# A helical minibinder against the phosphatase SixA

A binder for this site on SixA, a phosphohistidine phosphatase from Mergibacter septicus, has to cover two kinds of surface at once. An exposed helix offers tyrosine rings and small hydrophobic side chains, but acidic groups lie among and around them, and burying those without a partner is costly. The starting design, a 66-residue minibinder, met this surface with two helices and a short tail.

Target sequence: MKIIIMRHGKAVTFSHKDAARTLSEEGIQQAKNQAIYLQQQGIIPHYILVSPYTRTQQTVEYLTQTADFQPSPIIEITADLTPYGDPQVLVDYLYALSTKGIQTILLISHLPLVEYLASSLGVNNYIGFSTATLAILDWNGDPNESAKLIEVKHAN

Starting binder: QEAAGESDEDRRRRRNRRDRRILARLMRKLIRRLEEARNRGGSPAEIRQLLEKLLKVIRLFREERQ

Predicted starting complex, target first:
């Protein structure tokens, strides 16, 4: 199973609510750049988990508009991917999805959760998620076994 | 020889026991979170999202049974 952990693109500084902050123009371009990268690598997520915050939803919107993912991924919104969601619930859910033959999963979230999720999958090194950074992990689907960090791709 | 003696059926049974254990744990966590959200007066959208996730996990659990 390939697990791709992605931080949202750069957001505007101010909004009436933090959860409603939109992507900046730079953040939109970051999402497009990472879509092109995934497409160039032949990496096709069949399932996408995304935080309900505006900036993460816009990140997945521009990602999927730019890359031609075939078949179209299932996109699921979950509060477990908000900044302080529960990474252990996410690991158990990833396991559940793996039992159904889902081989490539993209998760779009925030700091600090993206680091905590990688750590909960057994990646012991600090990754350093900048906006729109991708971490690509290889995991056999066993929550008792560590995933292997394959690549970190920064958007800039 | 001892480790290499595990049959395909034994591997499948071990996998099935692990699947049941993990999915049951996940279901219990989601039920608790749903109860907590209801008790604190969580938004209808939050409660619906938790319920939809719980129903998906229940379906996955039923499909994994022998």
């Amino acid at each position: 199973m390939k697990i791709i952990i992605m931080r949202h693109g750069k957001a505007v500084t101010f909004s009436h609510k933090d959860a409603a902050r939109t992507l900046s123009e730079e953040g939109i371009q970051q999402a497009k750049n990472q879509a092109i990268y995934l497409q160039q690598q032949g990496i096709i997520p069949h399932y996408i988990l995304v935080s309900p915050y505006t900036r993460t939803q816009q990140t997945v919107e521009y990602l999927t508009q730019t890359a031609d993912f075939q078949p179209s991924p299932i996109i699921e919104i979950t509060a477990d991917l908000t900044p302080y969601g529960d990474p252990q619930v996410l690991v158990d859910y990833l396991y559940a999805l793996s039992t159904k033959g889902i081989q490539t999963i993209l998760l779009i979230s925030h700091l600090p959760l993206v680091e905590y999720l990688a750590s909960s999958l057994g990646v012991n090194n600090y990754i350093g998620f900048s906006t729109a950074t991708l971490a690509i992990l290889d995991w056999n689907g066993d929550p008792n076994e560590s995933a292997k960090l394959i690549e970190v791709k920064h958007a800039n | 020889q001892e480790a290499a003696g595990e049959s395909d059926e034994d591997r499948r049974r071990r996998r099935n026991r692990r699947d049941r254990r993990i999915l049951a744990r996940l279901m219990r966590k989601l039920i608790r979170r749903l109860e907590e959200a209801r008790n604190r007066g969580g938004s209808p959208a939050e409660i619906r999202q938790l319920l939809e996730k719980l129903l998906k996990v229940i379906r996955l659990f039923r499909e994994e049974r022998q």

All structures, and all judgments of whether binding rose, fell or held, came from computation and were not measured. Each step was made on the best design so far and compared with it. Mutated residues are the binder's, and the partners they touch are the target's.

## Across both helices and the tail

The first step was Ile22→Leu, in helix 1, where isoleucine rested against the target's Asp92, Tyr95 and Pro143. Owing to this mutation, the predicted complex weakened greatly, and it was dropped. The variant could not be placed reliably on the target. Since the two residues are isomers, shape probably mattered more than hydrophobicity.

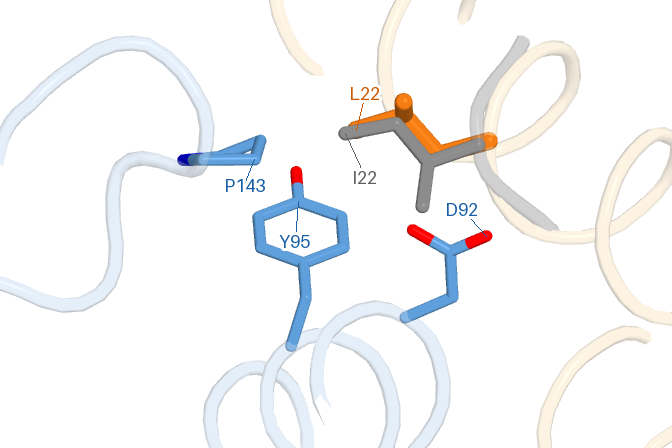
Ile22→Leu beside Asp92, Tyr95 and Pro143, with the old side chain gray, the new one orange and the target's residues blue. These views use one predicted model apiece and draw its polar contacts as dashes; the description keeps to bonds found in a majority of the models.

Lys53→Leu altered a helix 2 residue that hydrogen-bonded to Thr78, formed a salt bridge with Asp80 and touched Tyr93. With leucine, the binder was expected to bind less tightly, so lysine stayed. The variant's position was uncertain; this design may have depended on the lysine's polar links.

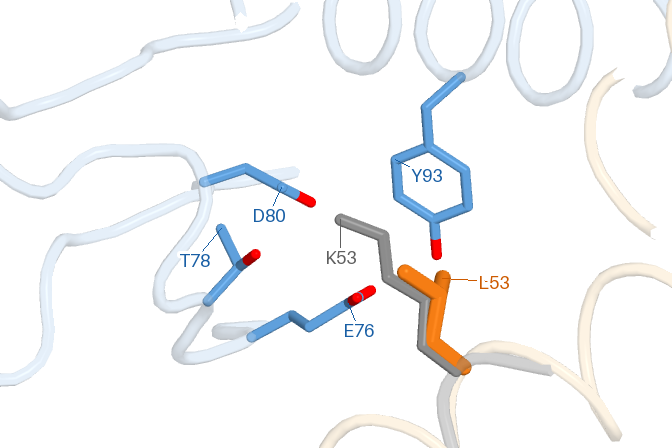
Lys53→Leu, laid onto the earlier design's pose, near Glu76, Thr78, Asp80 and Tyr93.

In the tail, Glu64→Val replaced a residue that hydrogen-bonded to Thr99 and lay against it and Lys100. Our model estimated that this diminished binding, and it was set aside. No dependable arrangement emerged, perhaps because valine lacks a polar side chain for this edge.

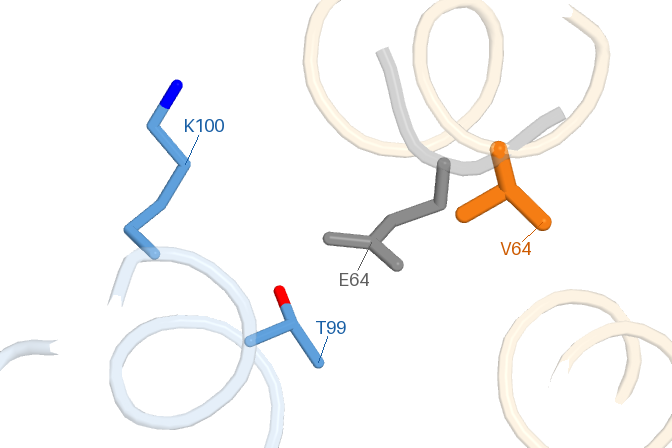
Glu64→Val near Thr99 and Lys100.

Arg25→Ala shortened the helix 1 residue that formed a salt bridge with Asp92. Predicted affinity fell far below that of the best design so far, so arginine was retained. The docking became unreliable, plausibly because Asp92 would sit beside the binder's hydrophobic residues without its counter-charge.

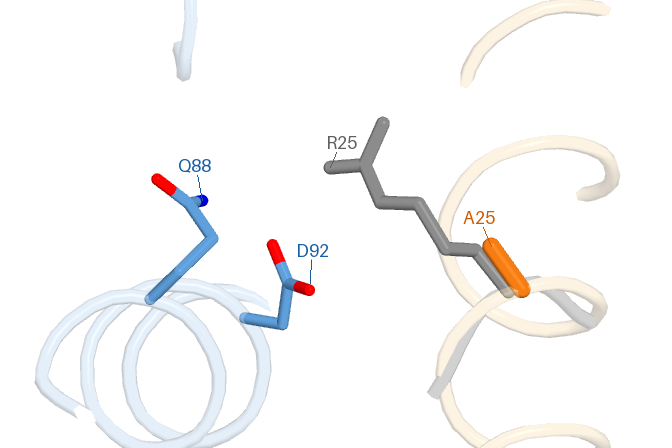
Arg25→Ala near Gln88 and Asp92.

Ile22→Tyr returned to the isoleucine lying against Asp92, Tyr95 and Pro143. The computed verdict was strongly detrimental, and the mutation was discarded. Again no binding mode could be trusted, and the ring was probably too bulky for this spot.

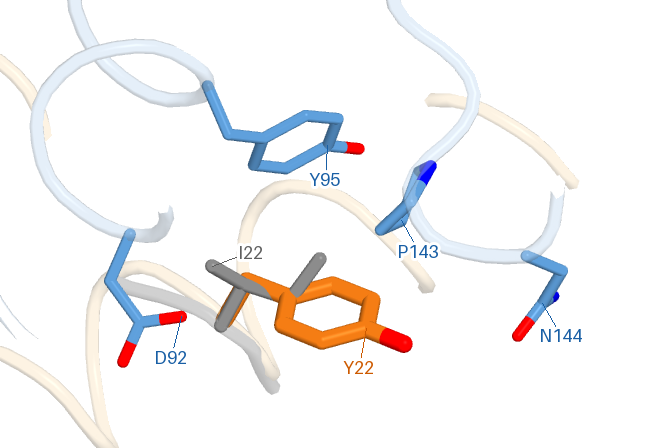
Ile22→Tyr beside Asp92, Tyr95, Pro143 and Asn144.

Asp19→Ala changed a helix 1 residue that touched Tyr95 and hydrogen-bonded to it through both side chain and backbone. Owing to this change, the modelled complex weakened, leaving the starting design in place. The variant's placement was doubtful, but alanine cannot make the side-chain bond, which likely helped position the helix.

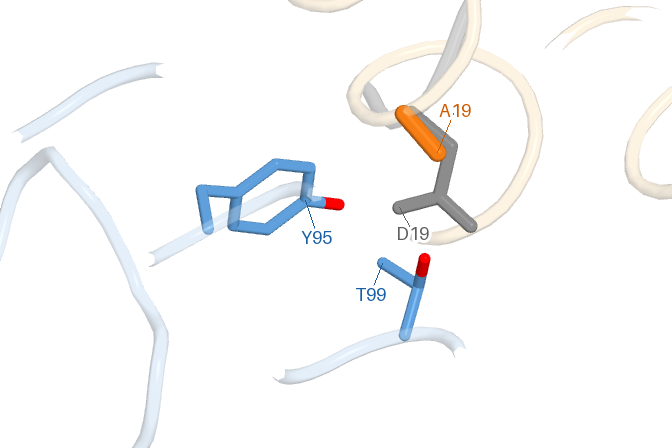
Asp19→Ala near Tyr95 and Thr99.

## The edges of the interface

The next step combined Lys29→Arg/Arg33→Lys/Gln49→Leu. In helix 1, Lys29 had touched Val89 and Arg33 had paired with Asp80; in helix 2, Gln49 had only grazed Ile77. With these mutations, the binder was expected to bind more tightly, and all three were carried forward.

Arg29 formed a salt bridge with Asp86 and lay against Gln88 and Val89. Lys33 bridged both Asp80 and Asp86 and touched Val89, while Leu49 settled against Ile77. Elsewhere, the binder's Leu26 reached Val89 and its Lys56 left Tyr93. Better charge pairing and added hydrophobic contact could both have helped, but the step did not separate them.

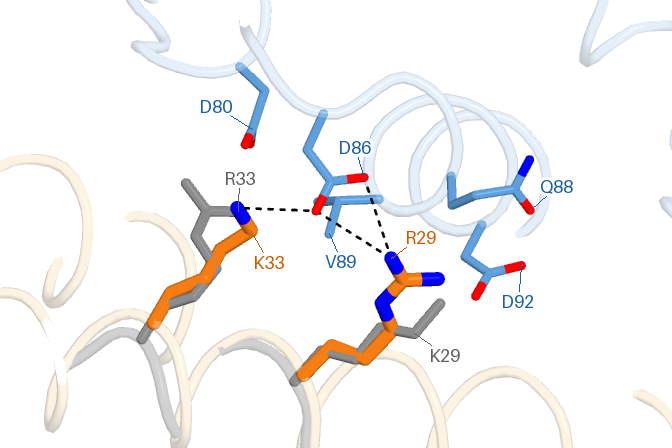
Lys29→Arg/Arg33→Lys near Asp80, Asp86, Gln88, Val89 and Asp92.

At the other end of helix 1, Arg18→Phe replaced the salt-bridge partner of Asp142. Our model estimated that this sharply diminished binding, and it was not kept. The ring lay against Tyr95 and Pro143, but that apparently could not repay the lost charge pair.

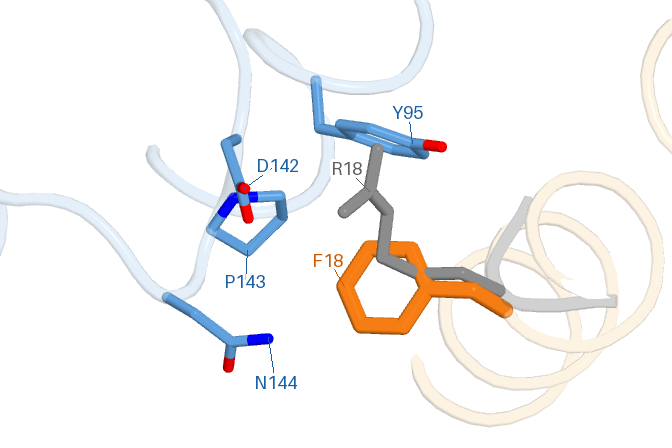
Arg18→Phe near Tyr95, Asp142, Pro143 and Asn144.

Glu64→Leu revisited the tail residue hydrogen-bonded to Thr99. Predicted affinity dropped steeply, so glutamate remained. Leucine found no lasting contact with the target. Taken with the valine result, this suggested that the position suited a polar residue better than a hydrophobic one.

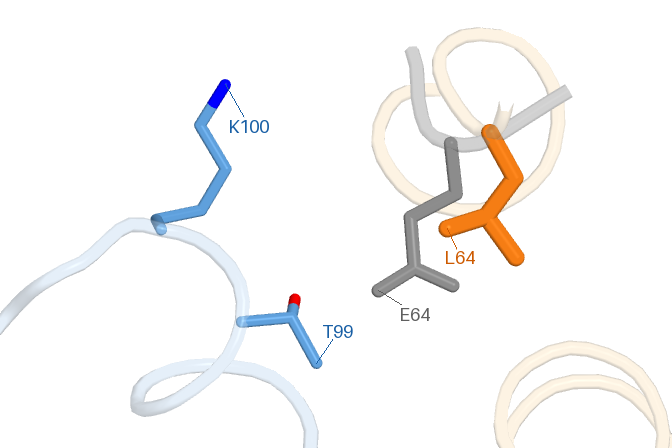
Glu64→Leu near Thr99 and Lys100.

## The length of helix 2

Lys56→Arg changed a residue that lay against Glu76 and formed a salt bridge with it. The computed verdict was beneficial, and this became the best design so far. Arginine kept the same contacts, so they did not explain the gain. In the binder's tail, however, the backbones of Glu63 and Glu64 gained hydrogen bonds to Lys100, and Arg65 reached Thr99, while in helix 1 Arg29 left Gln88. The binder may have settled a little differently.

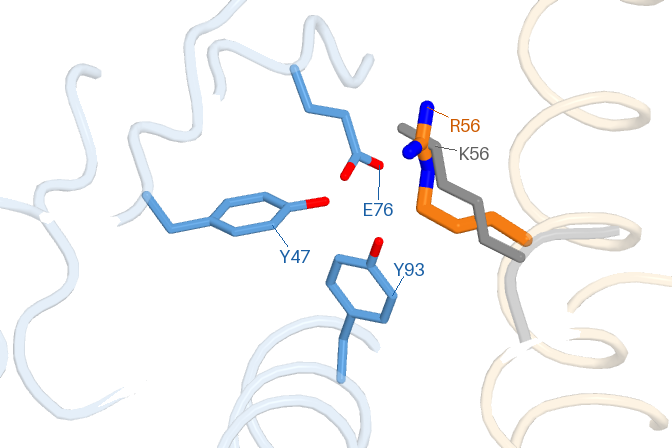
Lys56→Arg near Tyr47, Glu76 and Tyr93.

Leu60→Ile altered a residue that touched Ala96 and Lys100 and made a backbone hydrogen bond to the latter. Owing to this mutation, the predicted complex strengthened, and it was adopted. Isoleucine kept both packing partners without the hydrogen bond, and the binder's Glu63 gained a salt bridge with Lys100. Branching nearer the backbone may have fitted this surface better.

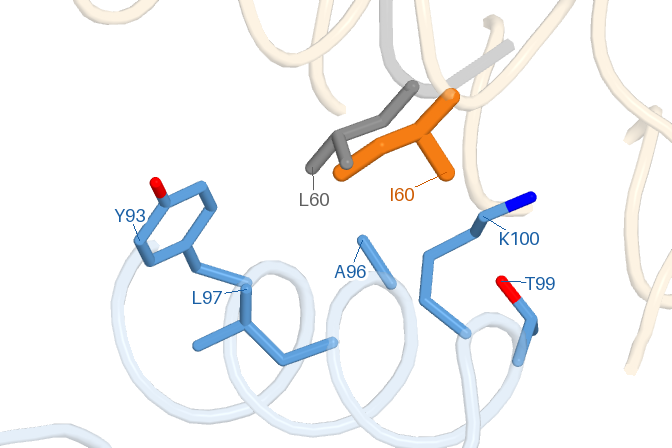
Leu60→Ile near Tyr93, Ala96, Leu97, Thr99 and Lys100.

Lys53→Leu was then made on the current design, where lysine still bonded to Thr78 and Asp80 and touched Tyr93. With leucine, the binder was now expected to bind more tightly, and the mutation was kept.

Leu53 touched only Tyr93, but the binder's Leu49 extended its contact to Pro52 and Ala79. Lys33 lost Asp86 while keeping Asp80. The two leucines perhaps formed a continuous hydrophobic patch, which was impossible when position 49 was glutamine. Other residues had changed too, so the cause was uncertain, but the same mutation had given opposite predictions in two backgrounds.

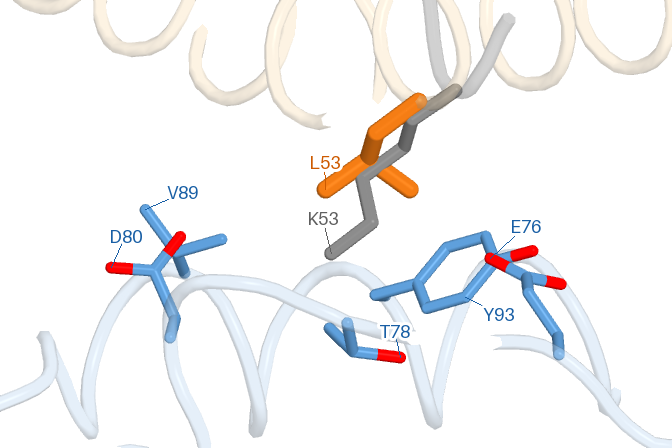
Lys53→Leu near Glu76, Thr78, Asp80, Val89 and Tyr93.

Glu52→Ser changed a binder residue with no persistent target contact. Our model estimated that binding was essentially unchanged, and the mutation was not adopted. Serine likewise stayed clear of the target, and the binder's Arg29 regained Gln88 to no evident benefit.

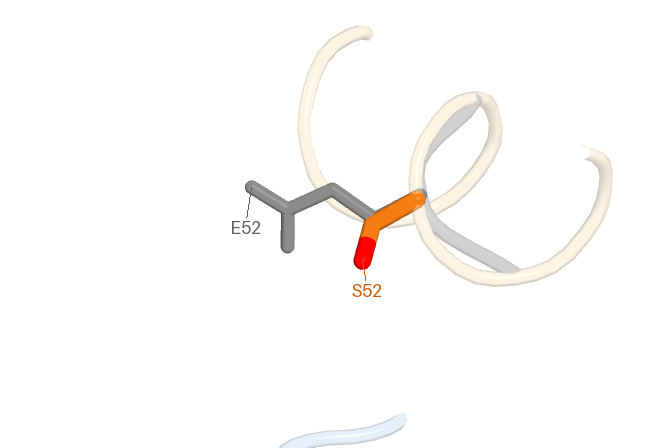
Glu52→Ser, with no target residue close enough to draw.

## Helix 1 and the tail around Tyr95

Arg18→Phe/Ile22→Val/Ile47→Val came as one step. Arg18 had paired with Asp142 and both touched and hydrogen-bonded to Tyr95. Ile22 had rested against Asp92, Tyr95 and Pro143, while Ile47 in helix 2 had no regular partner on the target. Predicted affinity was greatly diminished, and the set was rejected.

Phe18 touched Tyr95 and Pro143 without polar bonds, Val22 lost Pro143, and Val47 remained out of contact. The binder's tail also lost links to Tyr95, Thr99 and Lys100. Arg18→Phe was the likeliest cause, given its earlier result alone.

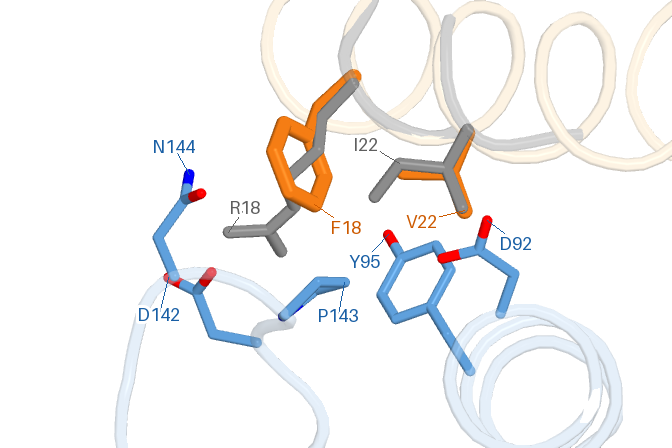
Arg18→Phe/Ile22→Val near Asp92, Tyr95, Asp142, Pro143 and Asn144.

Arg20→Gln removed a helix 1 charge that had no stable partner on the target. The computed verdict was inconsequential, and arginine stayed. Glutamine made no contact either, suggesting that a charge counted mainly where it had a partner.

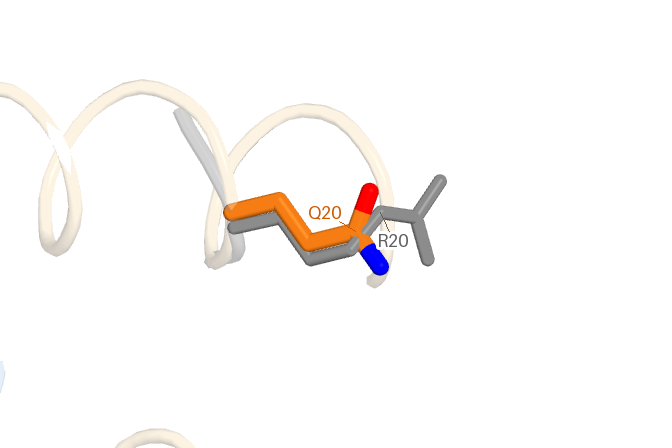
Arg20→Gln, with no target residue close enough to draw.

Ile22→Val was next made alone, at the contact with Asp92, Tyr95 and Pro143. The modelled complex held about as well as before, and isoleucine was retained. Valine kept all three partners, further implicating Phe18 in the combined step. Valine and isoleucine both branch at the beta carbon, unlike leucine and tyrosine, so this spot seemed to prefer that compact shape, although the larger residues were tried only on the starting design.

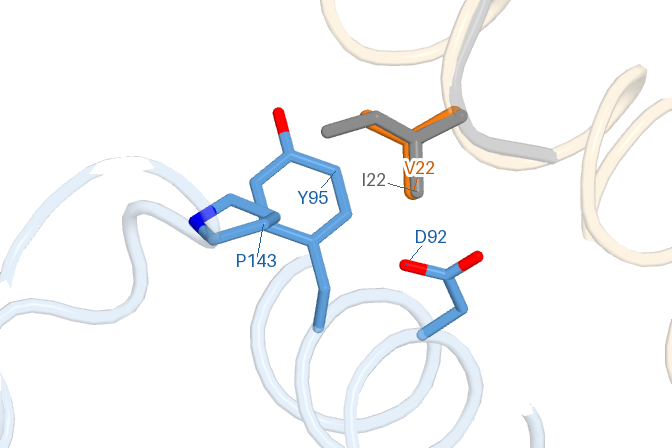
Ile22→Val beside Asp92, Tyr95 and Pro143.

Arg65→Glu reversed the charge of a tail residue that hydrogen-bonded to Tyr95 and touched Thr99. With glutamate, the binder was expected to bind less tightly, so it was dropped. Glu65 made no sustained contact, and the binder's Glu64 and Gln66 lost links to Thr99 and Lys100. Arginine had probably helped tether the tail.

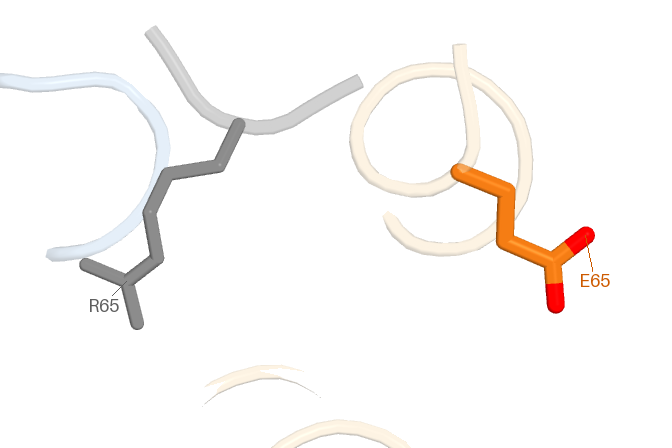
Arg65→Glu, with the old binder laid onto the new pose and no target residue close enough to draw.

## The centre and the helix 2 rim

Leu26→Phe enlarged a helix 1 residue nestled among Val89, Asp92 and Tyr93. Our model estimated a large loss of binding, and leucine stayed. Phenylalanine kept those neighbours, and the binder's Arg29 and Lys33 gained salt bridges with Asp92 and Asp86, respectively. However, its Arg18 and Asp19 lost contacts with Tyr95, as though the ring had levered the helix out of position.

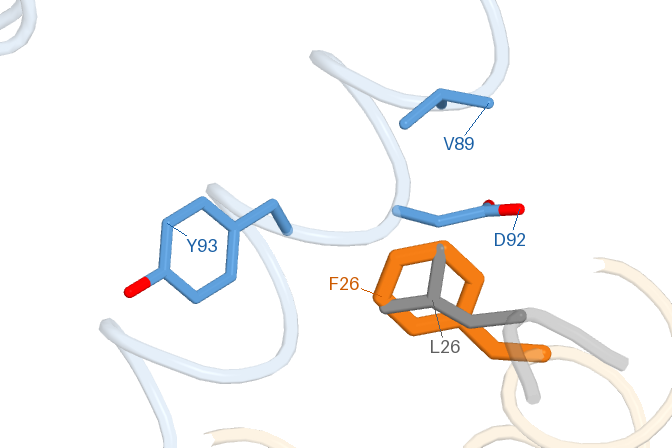
Leu26→Phe among Val89, Asp92 and Tyr93.

Leu49→Ala trimmed the helix 2 residue covering Pro52, Ile77 and Ala79. Predicted affinity declined, and the mutation was not kept. Alanine merely brushed Ala79, supporting the view that leucine's hydrophobic reach was useful here.

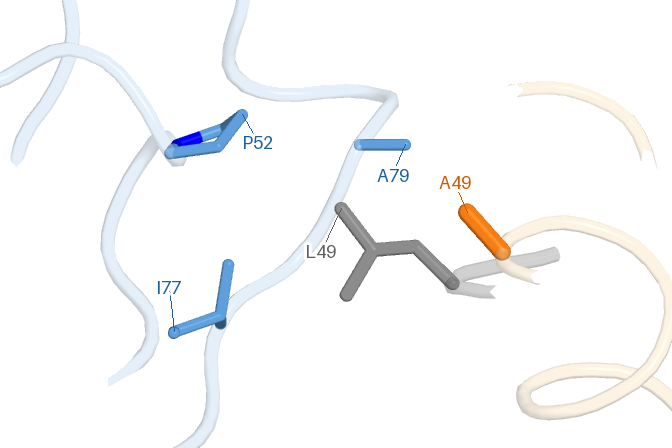
Leu49→Ala near Pro52, Ile77 and Ala79.

## What this target wants

The best design overall carried Lys29→Arg/Arg33→Lys/Gln49→Leu/Lys53→Leu/Lys56→Arg/Leu60→Ile. It was predicted to bind far better than the starting design, and its interface was modelled with confidence.

Final binder: QEAAGESDEDRRRRRNRRDRRILARLMRRLIRKLEEARNRGGSPAEIRLLLELLLRVIRIFREERQ

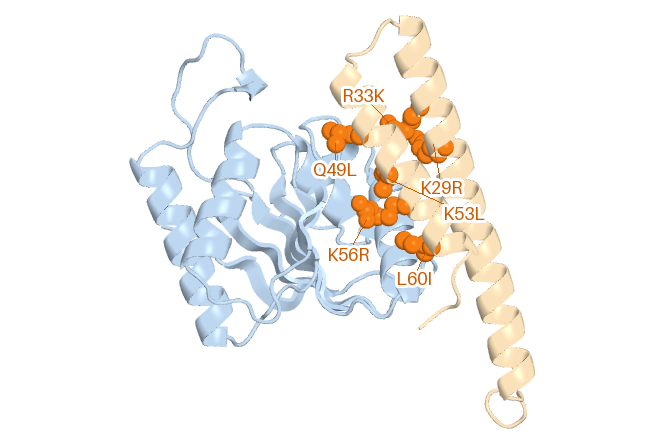
The whole final complex, with the target pale blue, the binder pale orange and the side chains that differ from the start as orange spheres.

The predictions favored closely fitted aliphatic residues at the binder's centre: isoleucine or valine at 22 against Tyr95, leucine at 26 among Val89, Asp92 and Tyr93, and isoleucine at 60 against Ala96. They favored leucine at 49, over Pro52, Ile77 and Ala79, and leucine at 53 against Tyr93, the latter only in the later background.

Around this centre, they favored positive side chains facing the target's acids: Arg18 with Asp142, Arg25 with Asp92 and Arg56 with Glu76. Arg29 and Lys33 met Asp86 and Asp80, though neither was tested alone. The binder's Asp19 and Arg65 supplied hydrogen bonds to Tyr95, while its positions 20 and 52 tolerated the polar substitutions tried.

The predictions argued against aromatic rings at binder positions 18, 22 and 26, leucine at 22, alanine at 19, 25 or 49, hydrophobic residues at 64 and a negative charge at 65.